The binder covers a helical face of a DUF465 domain-containing protein from an Acidobacteriota bacterium, where glutamates, lysines and arginines surround a patch of leucine and isoleucine. The binder is an antibody Fv.

Target: MAVDTESIEALFPKNGELRELSVEHHKLDERLEELTKRHFLSKPEQVEQTNLKKLKLKIKDRIESIVREHRSDTVASGE

Starting design: VH: EVQLVESGGGLVQPGGSLRLSCAASGFTVSLYAMHWVRQAPGKGLEWVGALYIDGSEYYNSNLKSRFTISRDTSKNTVYLQMNSLRAEDTAVYYCARALSILLPLVFGYWGQGTLVTVSS VL: DIQMTQSPSSLSASVGDRVTITCRASESIGYGLSWYQQKPGKAPKLLIYNAKYLQSGVPSRFSGSGSGTDFTLTISSLQPEDFATYYCKQESSDSSTFGQGTKVEIK

Here is the predicted structure of the unmutated complex.
């Protein structure tokens, strides 16, 4: 199920976890972009980059689960 | 809103075992580092251990592996299993969550604690 | 293990005073230090993280400084609600360590 930014942001007033995870996802993106700008990565930085990519996927999966749950509730209520 | 509620404290005899629970709401426990911190009566704070997102466990070396942290994602709950309890383990036990995913050692959210009393 | 030593262990102060609490690490922790406030019968509350960043909702009279091994928490004008015990904690390793605490009492 595809999830876009506009659908996620529309749910922010209703779901505090979704808002928090969206902030976390953005922070991970910023850190990953910072690492990508570097000409060389140390071994700890290479490990960090890999771990951040894994964390980003976990956050994305949870965000999609929340949005899917809301869409199911909206259909049931006639919204 | 993030909430943490500890339970399972009580009176236990030396050598006994006890499992504490930390019920979480407003967030998913497997997405944050989770910690236990204790405070003996009239004393300071002592870090007990942590369970990180990747499942790694770290403990205060002074507790000699008598304590184990775990989580149950289906119940959104973190546990502290305490074995071979001693009088010096008498304390209020707090559950704490990392402030953010990138700040796993900054304790941004705390429960109100549960009292464990180890006495004959 | 990284040991954290706070100074003083306790102090007496009046409303309006400038209060300074120090924390020293047994080895360099960079900026990896947080400060917590605890009132009797309550859970600790995060005040400052990464040595100097104020947590949301914490009054601006609280500030933190330092790096390496020496860190300071400052309350610029002590208020009645600030009488509490303050703890530093290192954020630098996978295991963590609190200082022994500093009790701030009303004079």
């Amino acid at each position: 199920m595809a999830v876009d930014t506009e659908s996620i942001e529309a749910l922010f007033p209703k779901n505090g976890e979704l808002r928090e995870l969206s902030v976390e996802h953005h922070k991970l993106d910023e850190r990953l972009e910072e690492l990508t700008k570097r000409h060389f990565l140390s071994k700890p930085e290479q490990v960090e980059q890999t771990n951040l990519k894994k964390l980003k996927l976990k956050i994305k999966d949870r965000i999609e689960s929340i949005v899917r749950e809301h869409r199911s509730d909206t259909v049931a209520s006639g919204e | 809103e993030v909430q943490l509620v500890e339970s399972g404290g009580g009176l236990v005899q030396p050598g006994g075992s006890l499992r504490l629970s930390c019920a979480a709401s407003g967030f998913t426990v497997s997405l944050y580092a989770m910690h236990w911190v204790r405070q003996a009566p009239g004393k300071g704070l002592e870090w007990v251990g942590a369970l990180y997102i990747d499942g790694s466990e770290y403990y205060n070396s002074n507790l000699k592996s008598r304590f184990t942290i775990s989580r149950d994602t289906s119940k959104n709950t973190v546990y502290l299993q305490m074995n071979s309890l001693r009088a010096e383990d008498t304390a209020v036990y707090y559950c704490a969550r990392a402030l953010s995913i990138l700040l796993p050692l900054v304790f941004g959210y705390w429960g109100q604690g549960t009292l464990v009393t180890v006495s004959s | 293990d990284i040991q954290m030593t706070q100074s003083p262990s306790s102090l007496s102060a009046s409303v309006g005073d400038r209060v300074t609490i120090t924390c020293r690490a047994s080895e360099s922790i960079g900026y990896g230090l947080s400060w917590y406030q605890q009132k009797p019968g309550k859970a600790p509350k995060l005040l400052i993280y990464n040595a100097k960043y104020l947590q949301s909702g914490v009054p601006s009279r609280f500030s933190g400084s330092g790096s390496g091994t020496d860190f300071t928490l400052t309350i610029s004008s002590l208020q009645p609600e600030d009488f509490a015990t303050y703890y530093c904690k290192q954020e630098s390793s996978d295991s963590s360590t609190f200082g022994q605490g500093t009790k701030v009492e009303i004079k």

All structures here are modelled, and every outcome is a computed prediction rather than a measurement. Heavy- and light-chain residues carry the prefixes H: and L:, and unprefixed residues belong to the target. Numbering is sequential along each chain and follows no antibody scheme.

In the starting design, the first current lead, CDR-H1 hydrogen-bonds to E17, E20, E24 and R62, while H:L31 rests on L21, K58 and R62. In CDR-H2, H:I53 touches L55. From CDR-H3, H:R97 forms a salt bridge with E20, H:I101 contacts E24, L55 and I59, and H:L102 lies against K27 and L28.

## Candidate 1

The H:L103Q + L:G30S + L:S93L variant is predicted to bind the target worse than the current lead. These positions, in CDR-H3, CDR-L1 and CDR-L3, make no lasting target contact before or after, so the contacts leave the loss unexplained.

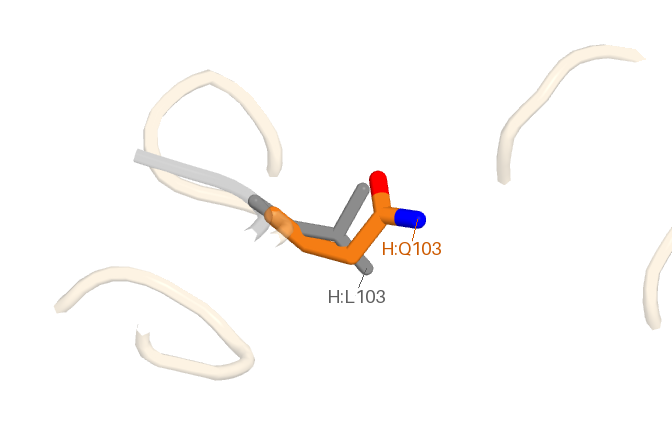
H:L103Q, with no target residue near enough to draw; close-ups show old side chains in gray, new ones in orange and target residues in blue. Here and below, any dashes link polar atoms that lie close in one sampled model; only those that persist from model to model count as bonds in the text.

## Candidate 2

Against the target, the H:F27L + H:T28I + H:Y109F form is predicted to perform far worse than the current lead, and no reliable pose emerges. H:T28 hydrogen-bonds to E17 and R62, whereas H:F27 and H:Y109 only graze the acidic patch. Losing the threonine hydroxyl is a plausible cause, though that edit is not isolated.

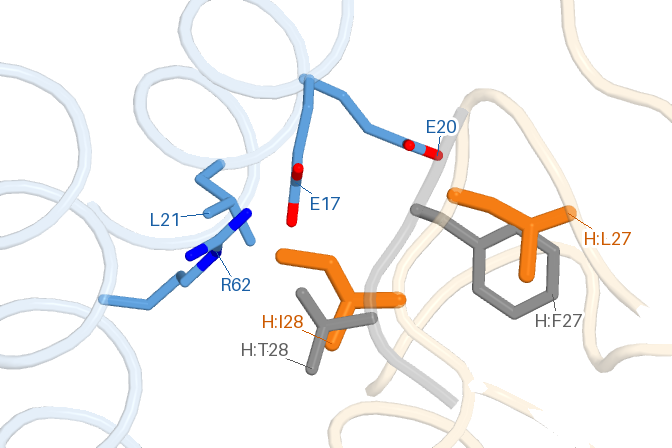
H:T28I and H:F27L laid onto the earlier pose, with E17, E20, L21 and R62.

## Candidate 3

H:Y32D + H:S100F + H:Y109K leaves the modelled hold on the target looser. The binder adopts a different pose, with H:F100 against H25 and H26 of the target, where the serine only brushed E24. H:D32 loses the tyrosine's hydrogen bonds to E20 and E24, and H:K109 finds no partner. Repulsion between aspartate and those glutamates may contribute, as may the bulk of phenylalanine.

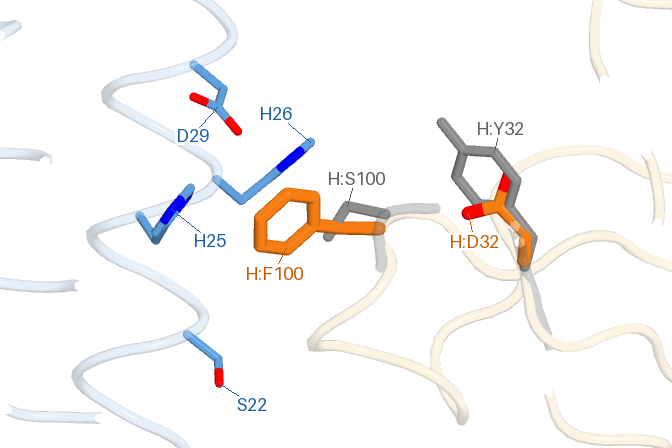
H:S100F and H:Y32D, with the old binder laid onto the new pose, near target residues S22, H25, H26 and D29.

## Candidate 4

Of the current lead and the H:G26N + H:T28S + H:L31E variant, the better predicted binder is the lead. The pose shifts, and all three CDR-H1 positions lose touch with the target, including the hydrogen bonds of H:T28 and the packing of H:L31. Glutamate probably substitutes poorly for leucine against L21, although the shift cannot be assigned to one edit.

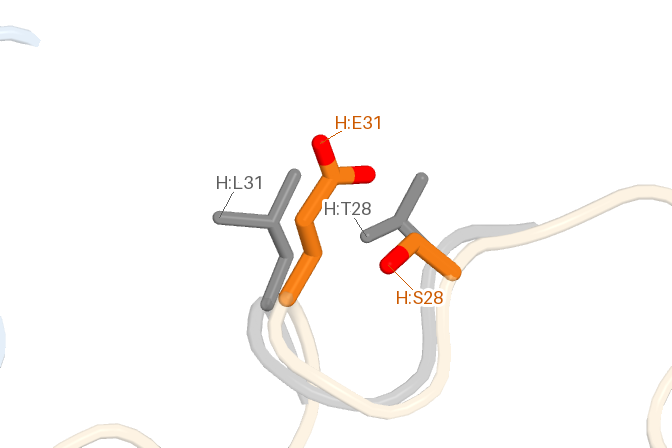
H:L31E and H:T28S, with the old binder laid onto the new pose and no target residue near enough to draw.

## Candidate 5

For H:Y32F, the computed verdict is stabilizing for binding. This CDR-H1 residue gives up its hydrogen bonds to E20 and E24 and instead packs its ring against E20. The hydroxyl may not repay the cost of stripping water from polar groups at this spot. The variant becomes the current lead.

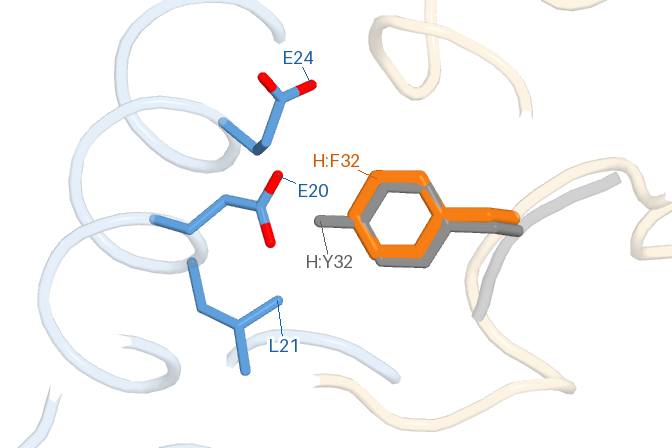
H:Y32F with E20, L21 and E24.

## Candidate 6

The H:F27H + H:S100A + H:Y109R variant is expected to bind the target worse than the current lead. H:H27 still skims E17 and E20, and H:A100 still skims E24 and K27. H:R109 loses the tyrosine's faint contact with E20 and forms no salt bridge. Such small differences do not clearly account for the decline.

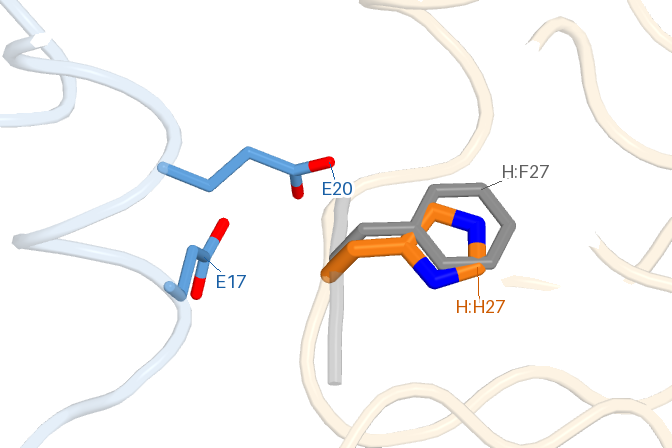
H:F27H with E17 and E20.

## Candidate 7

Against the target, the H:D54L form is predicted to perform on a par with the current lead. The CDR-H2 aspartate has no persistent contact, while leucine reaches N51, K54, L55 and K58. The added packing may be offset by losing a negative charge near the lysines. The lead is unchanged.

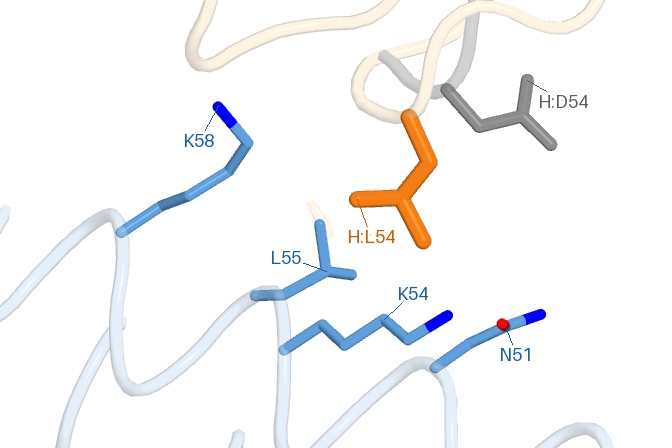
H:D54L with N51, K54, L55 and K58.

## Candidate 8

H:F32R + H:I101P + H:L102Y leaves the predicted hold far looser, with no dependable pose. All three edits replace packing residues: H:F32 on E20, H:I101 on E24 and I59, and H:L102 on K27 and L28. Proline also lacks an amide hydrogen and constrains the loop, so it could disrupt the backbone hydrogen bond to E24.

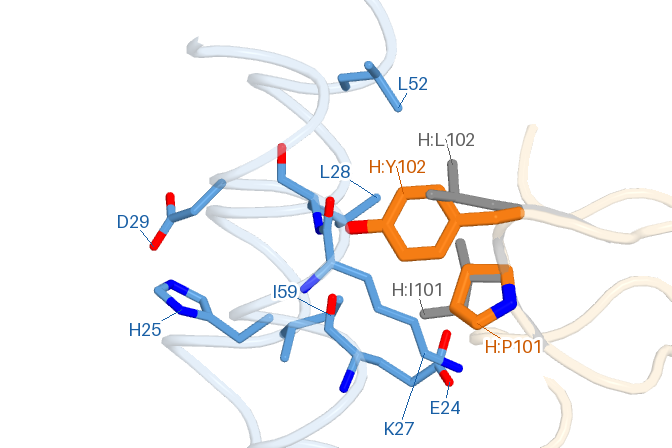
H:L102Y and H:I101P laid onto the earlier pose, with E24, K27, L28 and I59 among the residues drawn.

## Candidate 9

Of the current lead and the H:G26H + H:F32E + H:L102W variant, the lead is the better binder in the model. In a changed pose, H:H26 and H:E32 are off the target. H:W102 leaves K27 and L28 for the target's M1, I8, S22, H25 and I63, hydrogen-bonding to H25. These new contacts apparently fail to compensate for the original fit.

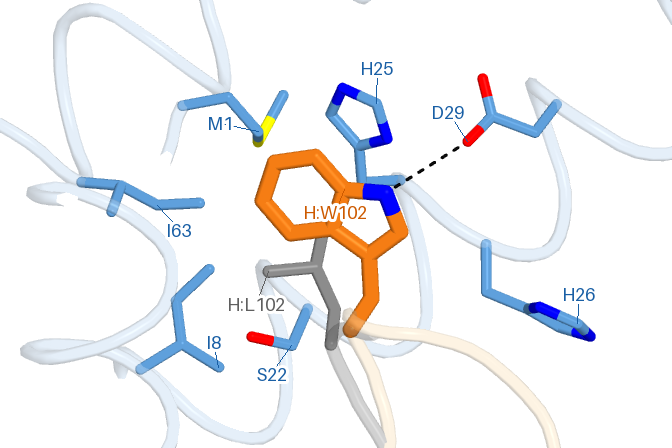
H:L102W, with the old binder laid onto the new pose, near target residues including M1, I8, S22, H25 and I63.

## Candidate 10

The combination H:D54L + H:S100G + H:I101V is computed to stabilize binding. H:V101 keeps the backbone hydrogen bond and the packing on E24 and I59, and now also meets L28 and L55. H:G100 still brushes E24, and H:L54 covers N51, K54 and L55. Elsewhere, H:F32 gains L21 and H:I53 gains K58.

Since H:D54L alone is neutral, the gain probably involves the smaller CDR-H3 residues, which may let the loop settle into the hydrophobic patch. All three edits pass into the current lead.

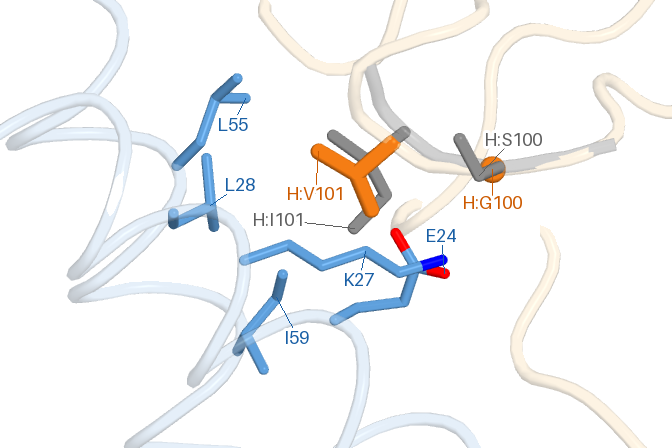
H:I101V and H:S100G with E24, K27, L28, L55 and I59.

## Candidate 11

The L:E91D variant is predicted to bind the target far worse than the current lead, and it yields no trustworthy pose. This CDR-L3 glutamate has no stable target contact, so the interface offers no explanation for so large an effect from shortening it.

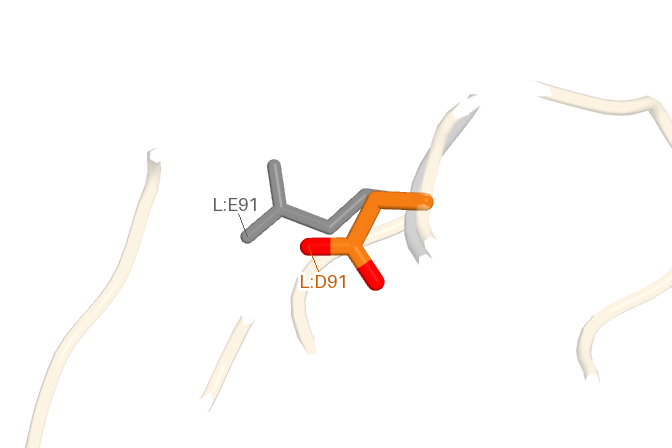
L:E91D laid onto the earlier pose, with no target residue near enough to draw.

## Candidate 12

Against the target, the H:F107L form is expected to perform about as well as the current lead. Neither side chain at this CDR-H3 position engages the target, and a smaller hydrophobic residue seems tolerated. The edit is not carried forward.

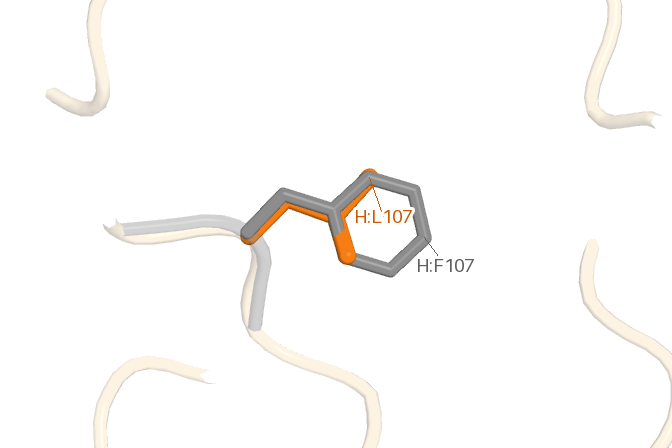
H:F107L, with no target residue near enough to draw.

## Candidate 13

H:Y52Q + H:L105N + L:E91D leaves the modelled hold tighter than that of the current lead. None of these positions, in CDR-H2, CDR-H3 and CDR-L3, contacts the target steadily in either form, so any benefit is presumably indirect. L:E91D is strongly harmful alone, which suggests that its effect depends on one or both heavy-chain edits. The variant becomes the current lead.

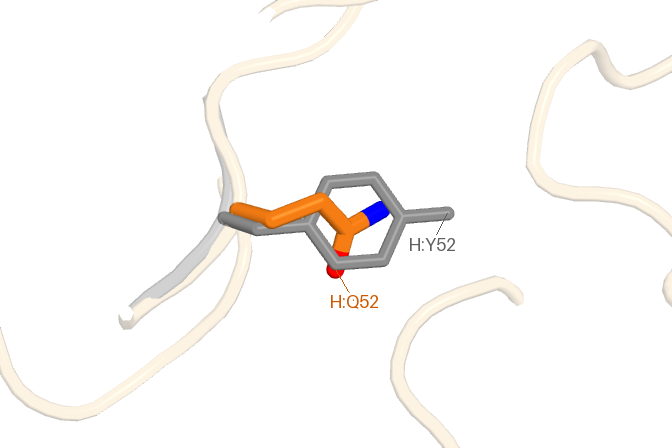
H:Y52Q, with no target residue near enough to draw.

## Candidate 14

Between the current lead and the H:S30Y variant, neither is predicted to be the better binder. The CDR-H1 serine grazes K58, and tyrosine makes no lasting contact. H:L31 picks up I59, and packing on K58 passes from H:I53 to H:L54, apparently an even exchange. The lead stays.

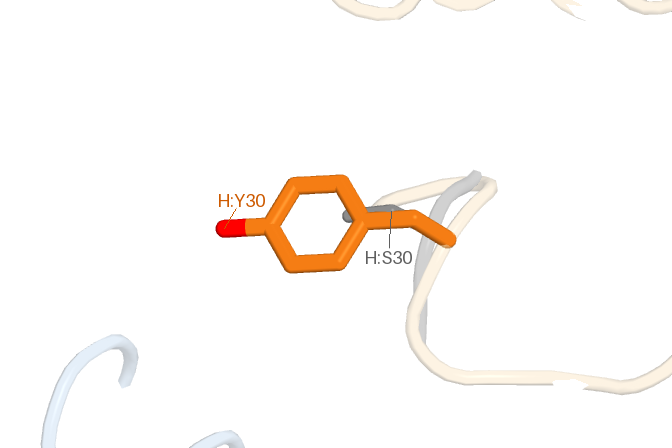
H:S30Y, with no target residue near enough to draw.

## Candidate 15

For H:I53T + H:R97I + H:G100V, the computed verdict is strongly destabilizing, and no credible pose is found. Isoleucine cannot maintain the salt bridge from H:R97 to E20. Threonine offers less nonpolar surface to L55 and K58, and valine may crowd the loop beside E24. Any of these could contribute.

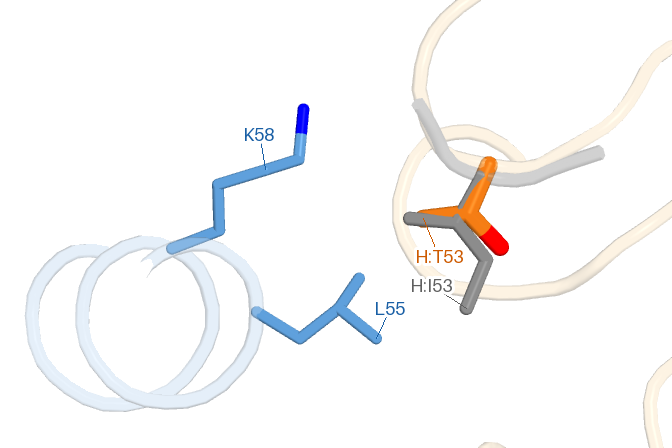
H:I53T with L55 and K58.

## Final design

The best design overall is candidate 13, which carries H:Y32F + H:Y52Q + H:D54L + H:S100G + H:I101V + H:L105N + L:E91D. It is predicted to bind far better than the starting design, and its interface is modelled with confidence.

Final sequence: VH: EVQLVESGGGLVQPGGSLRLSCAASGFTVSLFAMHWVRQAPGKGLEWVGALQILGSEYYNSNLKSRFTISRDTSKNTVYLQMNSLRAEDTAVYYCARALGVLLPNVFGYWGQGTLVTVSS VL: DIQMTQSPSSLSASVGDRVTITCRASESIGYGLSWYQQKPGKAPKLLIYNAKYLQSGVPSRFSGSGSGTDFTLTISSLQPEDFATYYCKQDSSDSSTFGQGTKVEIK

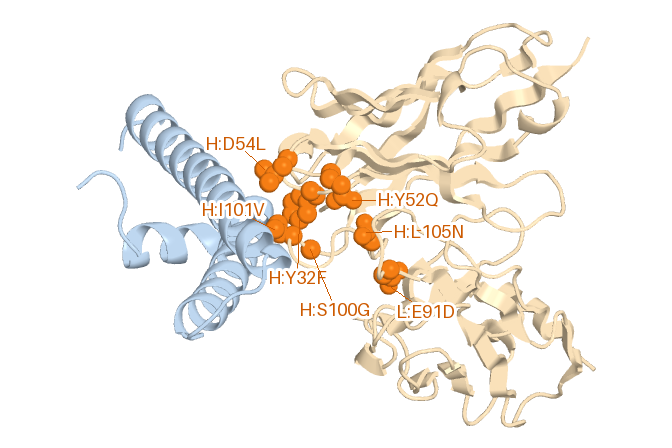
The final complex, with the target in pale blue, the binder in pale orange and side chains that differ from the start as orange spheres.

## What the target favors

The predictions favor a heavy-chain interface with polar anchors beside a hydrophobic center. The anchors are the hydrogen bonds from H:T28 to E17 and R62, the salt bridge from H:R97 to E20, and the backbone hydrogen bond from H:V101 to E24. Aliphatic side chains at H:31, H:53, H:101 and H:102 cover L21, L28, L55, I59 and the neighboring lysine stems, with H:L54 extending the patch but adding no predicted benefit alone. At H:32, phenylalanine is preferred to tyrosine, and the best design keeps H:100 as small as possible.

Candidates with a charge at H:31 or H:32, proline at H:101, a large aromatic at H:100 or H:102, or a replacement for H:T28 or H:R97 all fare worse in the model, although each of these edits appears only in combination. Extra contacts do not guarantee better predicted binding, and residues away from the target can matter: L:D91 is favored only in company with H:Q52 and H:N105.